The binder, an antibody Fv, covers a patch of helices and loops on a DUF6817 domain-containing protein from leotiomyceta, where aromatic and aliphatic side chains lie beside charged ones.

Target: MDHQPLTASSTTNSAMSVSATEPPPPGTDQPTTSHPKFAFLEELTGTQRHGNKTFYRHLFNVYTYLKKHGAPDEVCDAGLFHSIYGTESYTFQSERVTRDVVRGFIGDYAEELVYLFCATKDRFTVIVNNTMGLSARQARDLCCIEFANKWDQNKDRRYQRQLIMLAEAVVRLERESQGD

Starting design: VH: QVQLVESGGGVVRPGRSLRLSCAASGFTFSSYNMNWVRQAPGKGLEWVAYISDSGTIKYYRDSVKGRFTISRDDSKNTLYLQMNSLRTEDTAVYYCARAAGGFTGVNINAYGLGVWGLGTTVTVSS VL: DIVMTQSPLSLSVTPGEPASISCRSSQSLLDDDDVERLDWYLQKPGHSPQLLIYLVSKRASGVPDRFSGSGSGTEYTLKISRVEAEDVGVYYCMQDVSTQSTFGQGTKLEIK

Folding the sequences together gives this model.
């Protein structure tokens, strides 16, 4: 990184950029990015823009953030696919994407999270306050995905308040789901 | 032809119930979010309720929450509005409306209300 | 609730002349993804409403290019570059950013 030449690579301290790096450590046989779900998304989203990166890169960054922070596999997979259906405000469309196809890659629970993420109008307000009456588990998992989504887009710190509110909601909802 | 046809309006006394239906044809009904919008005599448009294409997400105008229920039956290509505990201020023409955008897969596009029915009249009077 | 205020409430225009209708919101119409969700509708006399403009400035299918929308933040405008007789009716703006969608009170356009 900047303390060492970029040609020399990032430091031992994965704290800065580790979430965005995809390549496995040297000597790994098969990188996780070879799984069919990644190839499917990359083929569909790899040339589309999302801010200063491709749509695929954004989806992958959300996945890796959730994975790094210990989210369950279903939540990580929902994060990977979180906007594949488009959102009411940000449209992405492909005839090759159906709910059955996505369920085939990530299972029913993860796919339901993806649908709710894409389909919920006024999403941040609705999931933080759980005004749809979702289970504590679903609401918590959606807040985790929204957190990772906003984190990937927070280079200029525009989402700091939302990130704090989402983190507080996750903690509250974790206690509620464990008590249930 | 893309078409929405409302029915079930009528004249009722306050406190009674009505169920409105909206029959859809000419498009894949299950692919679209649906809305009810009303217009009191001589007044402007007022949004009432929303249901997502899957039927799992529903929103209501605050003044009708707890009294009205939106639902859909995709096997019959029909949208419903169950109106309970009707009040005189619910008197209006009720329109069903479809989102302008649709999808060929699962793409949720809510680009305004692009298709409207002809409306059905509900009159609540003592 | 987000209040939508239209101005003027009534408008009388000579055919061929321009018309302009404004819509002001009580708060920002930017959604979570920084997209402004503001529509314009026309209700012709005796007819159901029809969509003219969505997402501030995008014309609905079949809407002539003499209709245009613009604006940002809390201030929005519908313009008709050359009013025709078929344009008479009531124009409504609508916000769709919150779970409580709301219309403006309407602007009646008549021909002089």
């Amino acid at each position: 990184m900047d303390h060492q030449p970029l040609t020399a690579s990032s430091t031992t301290n994965s704290a800065m950029s580790v979430s965005a790096t995809e390549p496995p450590p040297p000597g790994t046989d098969q990188p996780t990015t070879s799984h069919p779900k990644f190839a499917f998304l990359e083929e569909l989203t790899g040339t589309q823009r999302h801010g200063n990166k491709t749509f695929y890169r954004h989806l992958f960054n959300v996945y890796t953030y959730l994975k790094k922070h210990g989210a369950p596999d279903e939540v990580c997979d929902a994060g990977l696919f979180h906007s594949i259906y488009g959102t009411e405000s940000y449209t992405f469309q492909s005839e090759r994407v159906t709910r059955d196809v996505v369920r085939g890659f990530i299972g029913d629970y993860a796919e339901e999270l993806v649908y709710l993420f894409c389909a919920t109008k006024d999403r941040f307000t609705v999931i933080v306050n759980n005004t749809m009456g979702l289970s504590a588990r679903q609401a918590r998992d959606l807040c985790c995905i929204e957190f990772a989504n906003k984190w990937d887009q927070n280079k200029d710190r525009r989402y700091q308040r939302q990130l704090i509110m989402l983190a507080e909601a996750v903690v509250r909802l974790e206690r509620e789901s464990q008590g249930d | 032809q893309v078409q929405l046809v409302e029915s079930g309006g009528g004249v009722v006394r306050p406190g009674r119930s009505l169920r409105l239906s909206c029959a859809a044809s000419g498009f894949t009904f299950s692919s679209y979010n649906m809305n009810w919008v009303r217009q009191a005599p001589g007044k402007g448009l007022e949004w009432v309720a929303y249901i997502s294409d899957s039927g799992t997400i529903k929103y209501y105008r605050d003044s009708v929450k707890g009294r009205f229920t939106i639902s859909r039956d995709d096997s019959k290509n029909t949208l419903y509005l169950q109106m309970n505990s009707l009040r005189t201020e619910d008197t209006a023409v009720y329109y069903c409306a479809r989102a302008a955008g649709g999808f060929t897969g699962v793409n949720i596009n809510a680009y305004g209300l692009g298709v409207w029915g002809l409306g059905t009249t509900v009159t609540v009077s003592s | 609730d987000i209040v939508m205020t239209q101005s003027p409430l009534s408008l009388s225009v000579t055919p061929g002349e321009p018309a302009s209708i404004s819509c002001r919101s009580s708060q920002s119409l930017l959604d979570d993804d920084d997209v402004e969700r503001l529509d314009w509708y026309l209700q012709k006399p005796g007819h159901s409403p029809q969509l003219l403009i969505y997402l501030v400035s995008k014309r609905a299918s079949g809407v002539p290019d003499r209709f245009s929308g613009s604006g940002s933040g809390t201030e929005y405008t519908l313009k008709i570059s050359r009013v025709e007789a078929e344009d008479v009716g009531v124009y409504y703006c609508m916000q769709d950013v919150s779970t409580q969608s709301t219309f403006g009170q309407g602007t009646k356009l008549e021909i002089k």

All structures and effects on binding are computed, not measured. Numbering is sequential along each chain and follows no antibody convention.

## Mutant 1

The edit is heavy-chain D53→L in CDR-H2, where the aspartate hydrogen-bonds to target Y115. Predicted binding is greatly reduced, and no reliable pose emerges. Leucine offers neither charge nor a side-chain hydrogen bond, which may be costly when nothing nearby compensates.

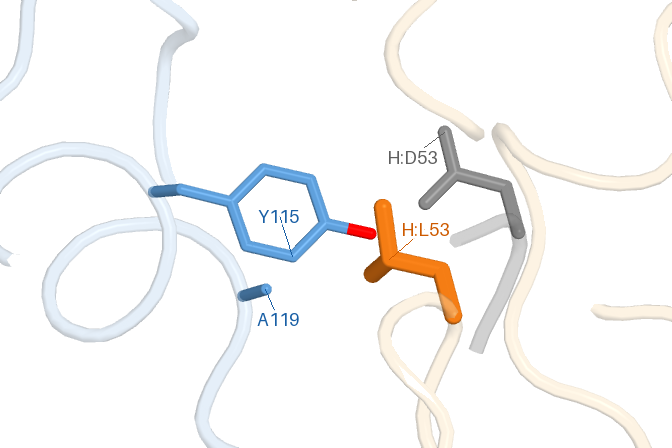
Heavy-chain D53→L, with the old side chain gray, the new one orange, and target Y115 and A119 blue. Each close-up shows one of several predicted models, with close polar atoms joined by dashes; the text goes by what most predictions agree on, which may be fewer bonds.

## Mutant 2

Heavy-chain N109→R changes a CDR-H3 residue resting against target T91. The edit is predicted to improve binding, and this mutant becomes the running best. Arginine reaches target G86 and hydrogen-bonds to the C118 backbone. That reach plausibly outweighs its proximity to the positive target R123 and some lost light-chain packing at target E88 and S89.

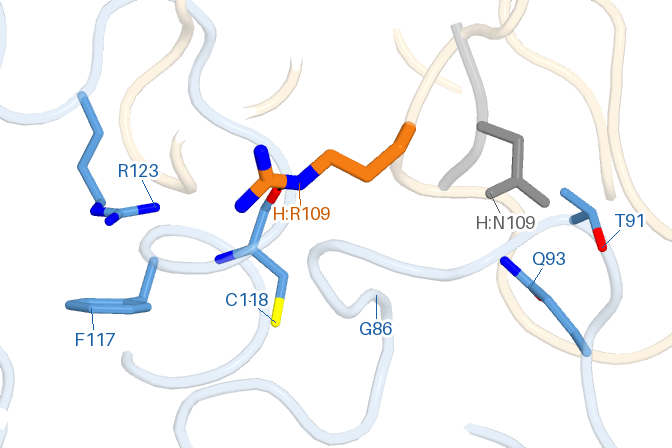
Heavy-chain N109→R with target G86, T91, C118 and R123.

## Mutant 3

Heavy-chain T56→A and F103→K alter residues with little or no target contact. They accompany light-chain D32→Y, which replaces a CDR-L1 residue hydrogen-bonded to target R123, F124 and K150, and light-chain D96→W, which replaces the CDR-L3 salt-bridge partner of target K121.

The mutant ranks far lower and cannot be placed with confidence. Bulky aromatics may fit these polar sites poorly, though no edit is isolated.

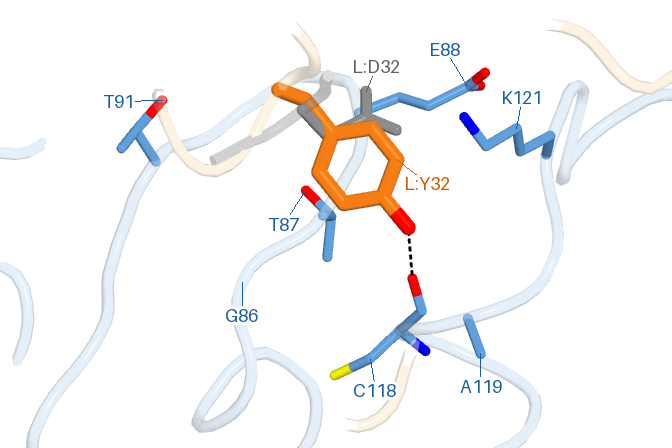
Light-chain D32→Y with target E88, T91, C118 and K121, the previous binder overlaid on the new pose.

## Mutant 4

Light-chain D32→S changes the same hydrogen-bonding aspartate, which also lies near the negative target D122. Heavy-chain A100→I and light-chain R37→K replace residues without steady contacts in the running best.

The result is a predicted gain, and all three edits carry forward. The pose shifts: light-chain S32 meets target F124 and makes backbone hydrogen bonds to K150 and Q162, while light-chain K37 forms a salt bridge with target E88. Heavy-chain I100 makes no lasting contact. Less repulsion and the added ion pair could both contribute.

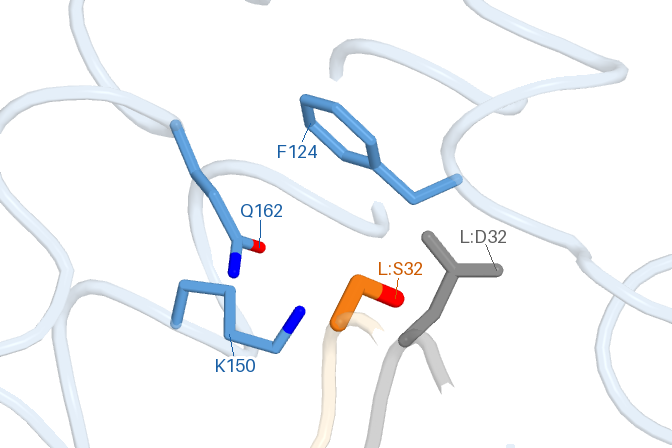
Light-chain D32→S with target F124, K150 and Q162, the previous binder overlaid on the new pose.

## Mutant 5

The edits are heavy-chain Y111→E and light-chain S32→F and T99→E. The tyrosine lies against target E88 and K121, the serine engages target F124, K150 and Q162, and the threonine only grazes the surface.

Predicted binding falls sharply. Heavy-chain E111 brings negative charge near target E88, and light-chain F32 keeps packing but loses the hydrogen bonds. These costs may outweigh the contacts that light-chain E99 makes with target V126 and T131.

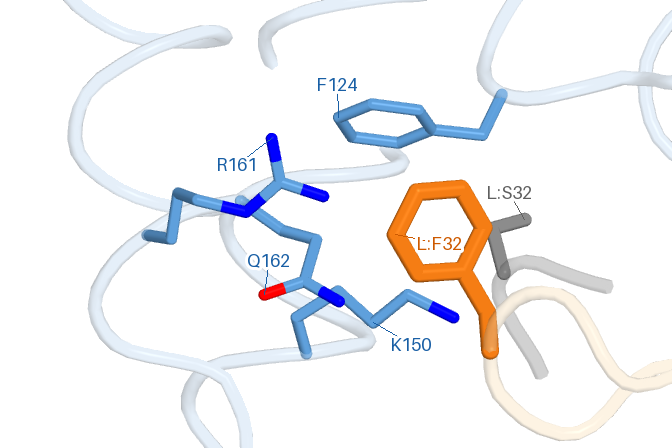
Light-chain S32→F with target F124, K150, R161 and Q162.

## Mutant 6

Heavy-chain D53→T, F103→G and Y111→H replace residues touching target Y115, Y85/R99 and E88/K121, respectively. Light-chain S32→D restores the aspartate beside target F124.

This mutant ranks lower. In a shifted pose, heavy-chain T53 keeps the hydrogen bond to target Y115, but heavy-chain G103 and H111 disengage, and light-chain D32 again sits near target D122. Lost packing and renewed repulsion are possible causes that cannot be separated here.

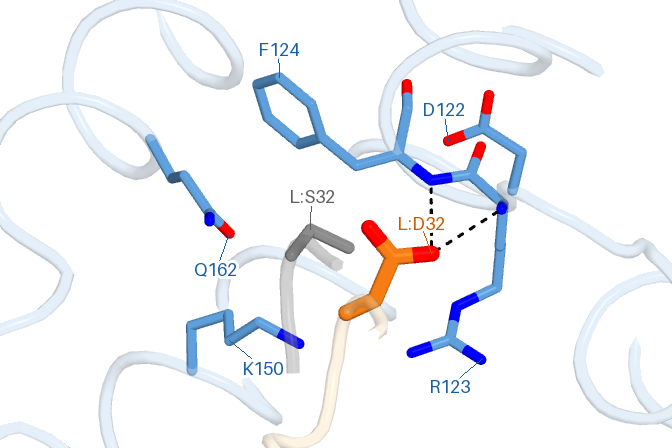
Light-chain S32→D with target D122, R123, F124 and K150.

## Mutant 7

Heavy-chain S54→R replaces a serine hydrogen-bonded to target Y115. Heavy-chain G105→E and I108→L alter residues that just brush target Q93 and E88, respectively.

The predicted loss is large. Heavy-chain R54 pairs with target E112, but gives up the hydrogen bonds and approaches the positive target R99 and R103. Heavy-chain L108 meets target Y85, while the new glutamate finds no partner. The salt bridge probably cannot repay the cost of the arginine's surroundings, although the other edits may contribute.

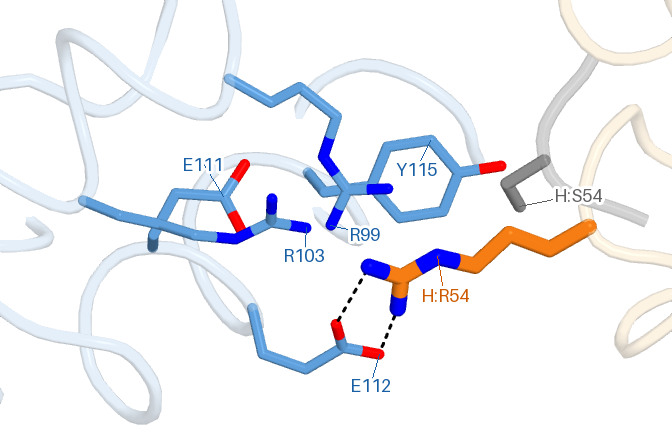
Heavy-chain S54→R with target R99, R103, E112 and Y115.

## Mutant 8

Light-chain K37→H replaces the salt-bridge partner of target E88, and light-chain T99→D changes a residue skimming target K121, D122 and V126. Together they are predicted to impair binding severely, leaving the pose uncertain. Histidine is shorter than lysine and mostly neutral, so it likely cannot sustain the ion pair. The aspartate might also repel target D122.

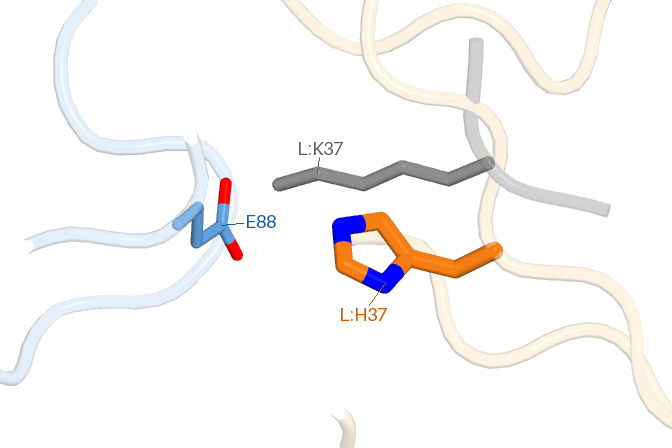
Light-chain K37→H with target E88.

## Mutant 9

Heavy-chain D53→R changes a hydrogen-bond partner of target Y115, and light-chain S32→G changes the residue touching target F124, K150 and Q162. The pair ranks far below the running best, with no dependable pose to inspect. Charge reversal in CDR-H2 or extra flexibility in CDR-L1 could be responsible.

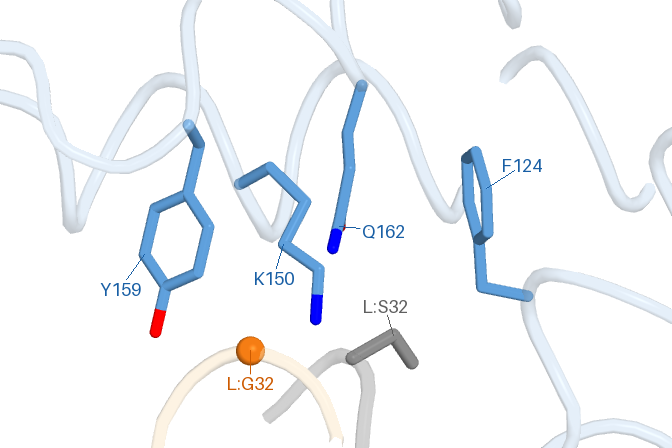
Light-chain S32→G with target F124, K150, Y159 and Q162.

## Mutant 10

Light-chain D96→Y is the only edit, at the aspartate paired with target K121. Predicted binding is greatly reduced, and the complex has no trustworthy pose. Tyrosine is bulky and uncharged, like the tryptophan tried here earlier, which suggests that this site needs a small acid facing the lysine.

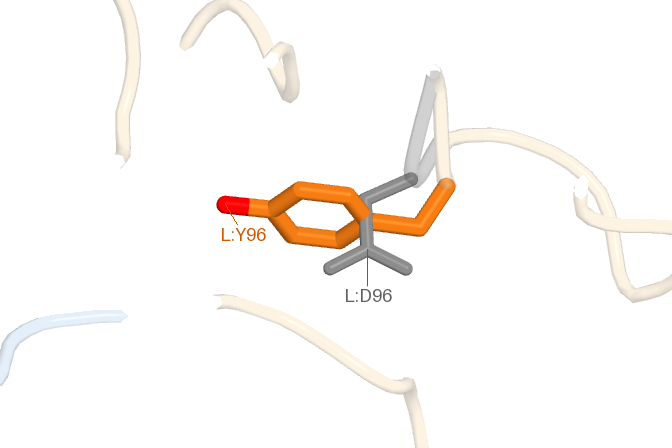
Light-chain D96→Y, with the previous binder overlaid on the new pose.

## Mutant 11

Heavy-chain V106→I changes a residue grazing target Q93, and heavy-chain R109→T changes one now lying against target T87, E88 and A119. Light-chain V35→E and K37→R alter the partners of target S89 and E88, respectively.

The combination gives a large predicted loss. Heavy-chain I106 gains packing around target Y85, but heavy-chain T109 touches only target T87. Light-chain E35 still meets target S89, and light-chain R37 keeps the salt bridge without the packing. Light-chain S32 loses its packing against target F124 and its bond to Q162, so a disturbed CDR-L1 is one possible explanation.

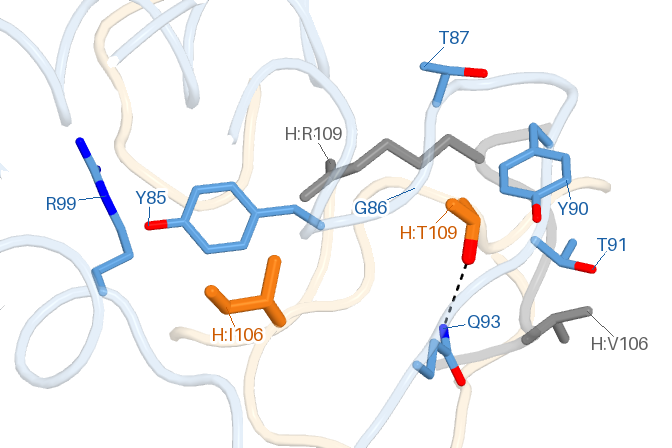
Heavy-chain R109→T and V106→I with target Y85, T87, Q93 and R99.

## Mutant 12

Heavy-chain Y111→G removes the ring lying against target E88 and K121, and light-chain D31→S removes an acid near target E88. Predicted binding is improved, and both edits join the running best. Neither new residue makes a steady contact. Relief of repulsion is a plausible reason, and glycine may also give CDR-H3 room to settle.

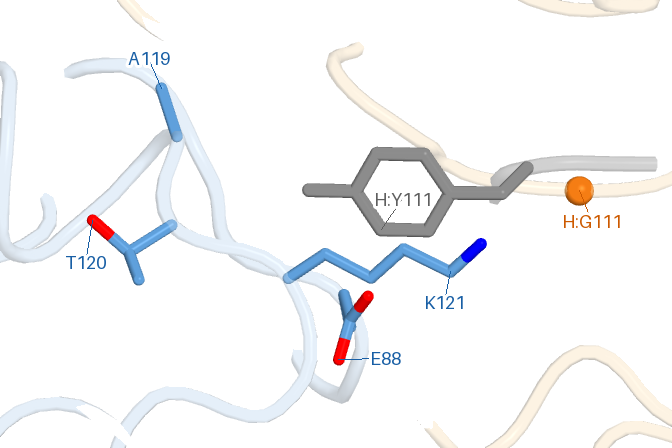
Heavy-chain Y111→G with target E88, A119, T120 and K121.

## Mutant 13

The edits are heavy-chain S31→N, S52→D, D53→L and R109→T. Heavy-chain S52 and D53 both hydrogen-bond to target Y115, while the other two residues have no steady contact at this stage.

The mutant ranks higher and becomes the running best. Heavy-chain D52 hydrogen-bonds to target Y115, and the adjacent leucine rests against that tyrosine. Heavy-chain T109 hydrogen-bonds to target E88 and touches A119 and K121, while heavy-chain N31 stays unengaged.

Heavy-chain D53→L alone gives a large predicted loss in mutant 1, so the neighboring aspartate may now be covering its polar role, though other changes have accumulated too. Heavy-chain T109 also finds different partners than in mutant 11, showing how much an edit depends on its context.

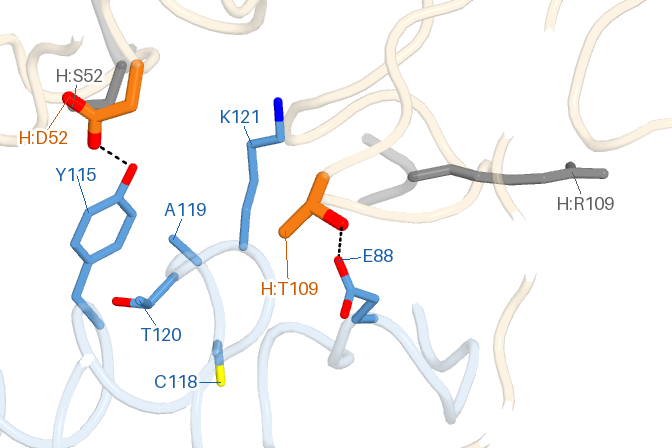
Heavy-chain R109→T and S52→D with target E88, Y115, A119 and K121, the previous binder overlaid on the new pose.

## Mutant 14

Heavy-chain L53→M changes the leucine against target Y115, and heavy-chain I108→T changes a residue now nestled among target Y85, T87, C118 and A119. Predicted binding is reduced. Methionine keeps the tyrosine contact, but threonine loses its hold on the target, and heavy-chain T109 loses its bond to target E88. The smaller, more polar side chain probably fills the isoleucine's site poorly, though the edits are not tested separately.

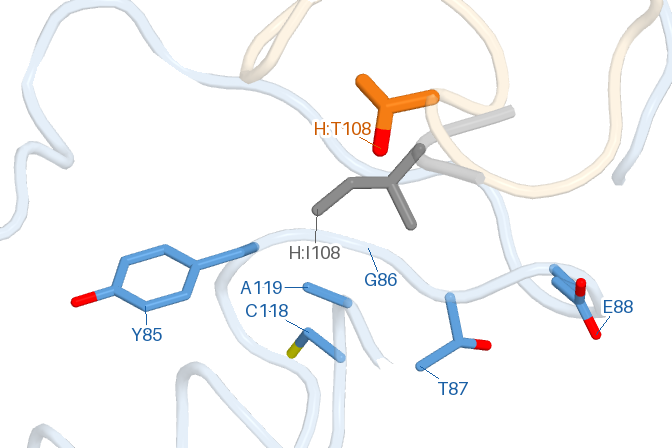
Heavy-chain I108→T with target Y85, T87, C118 and A119.

## The resulting design

Mutant 13 is the overall best and ranks far above the start. It carries heavy-chain S31→N, S52→D, D53→L, A100→I, N109→T and Y111→G, with light-chain D31→S, D32→S and R37→K.

Final design: VH: QVQLVESGGGVVRPGRSLRLSCAASGFTFSNYNMNWVRQAPGKGLEWVAYIDLSGTIKYYRDSVKGRFTISRDDSKNTLYLQMNSLRTEDTAVYYCARAIGGFTGVNITAGGLGVWGLGTTVTVSS VL: DIVMTQSPLSLSVTPGEPASISCRSSQSLLSSDDVEKLDWYLQKPGHSPQLLIYLVSKRASGVPDRFSGSGSGTEYTLKISRVEAEDVGVYYCMQDVSTQSTFGQGTKLEIK

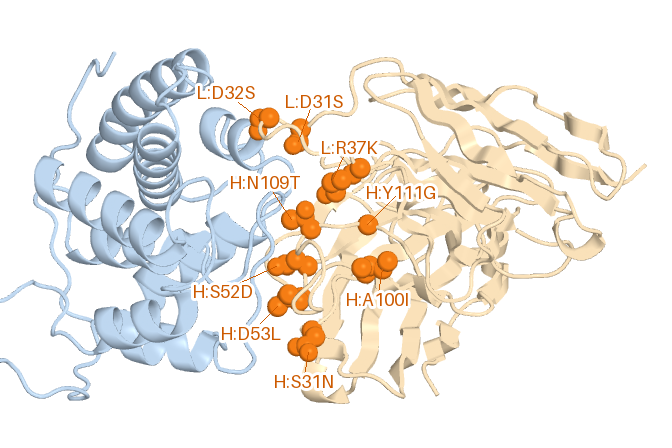
The final complex, with the target pale blue, the binder pale orange, and side chains that differ from the start as orange spheres.

## What the target wants

On the light chain, the predictions favor matched charges: K37 facing target E88, D96 facing target K121, and D33, never edited, facing target R123 and K150. Small, neutral serines appear to suit light-chain positions 31 and 32, where acids sit near the target's own negative charges.

On the heavy chain, they favor hydrophobic packing supported by short polar side chains. Heavy-chain F103 and I108 cover the area around target Y85, and heavy-chain I57 covers target L116, A119 and M132. Heavy-chain D52, L53 and S54 surround target Y115, while heavy-chain T109 hydrogen-bonds to target E88.

The predictions disfavor aromatics at light-chain 32 and 96, histidine at light-chain 37, and extra acids near target E88 or D122. They also disfavor arginine at heavy-chain 53 or 54, threonine at heavy-chain 108, and having no aspartate at either heavy-chain 52 or 53. Most of these preferences are inferred from combined edits and may change with the surrounding sequence.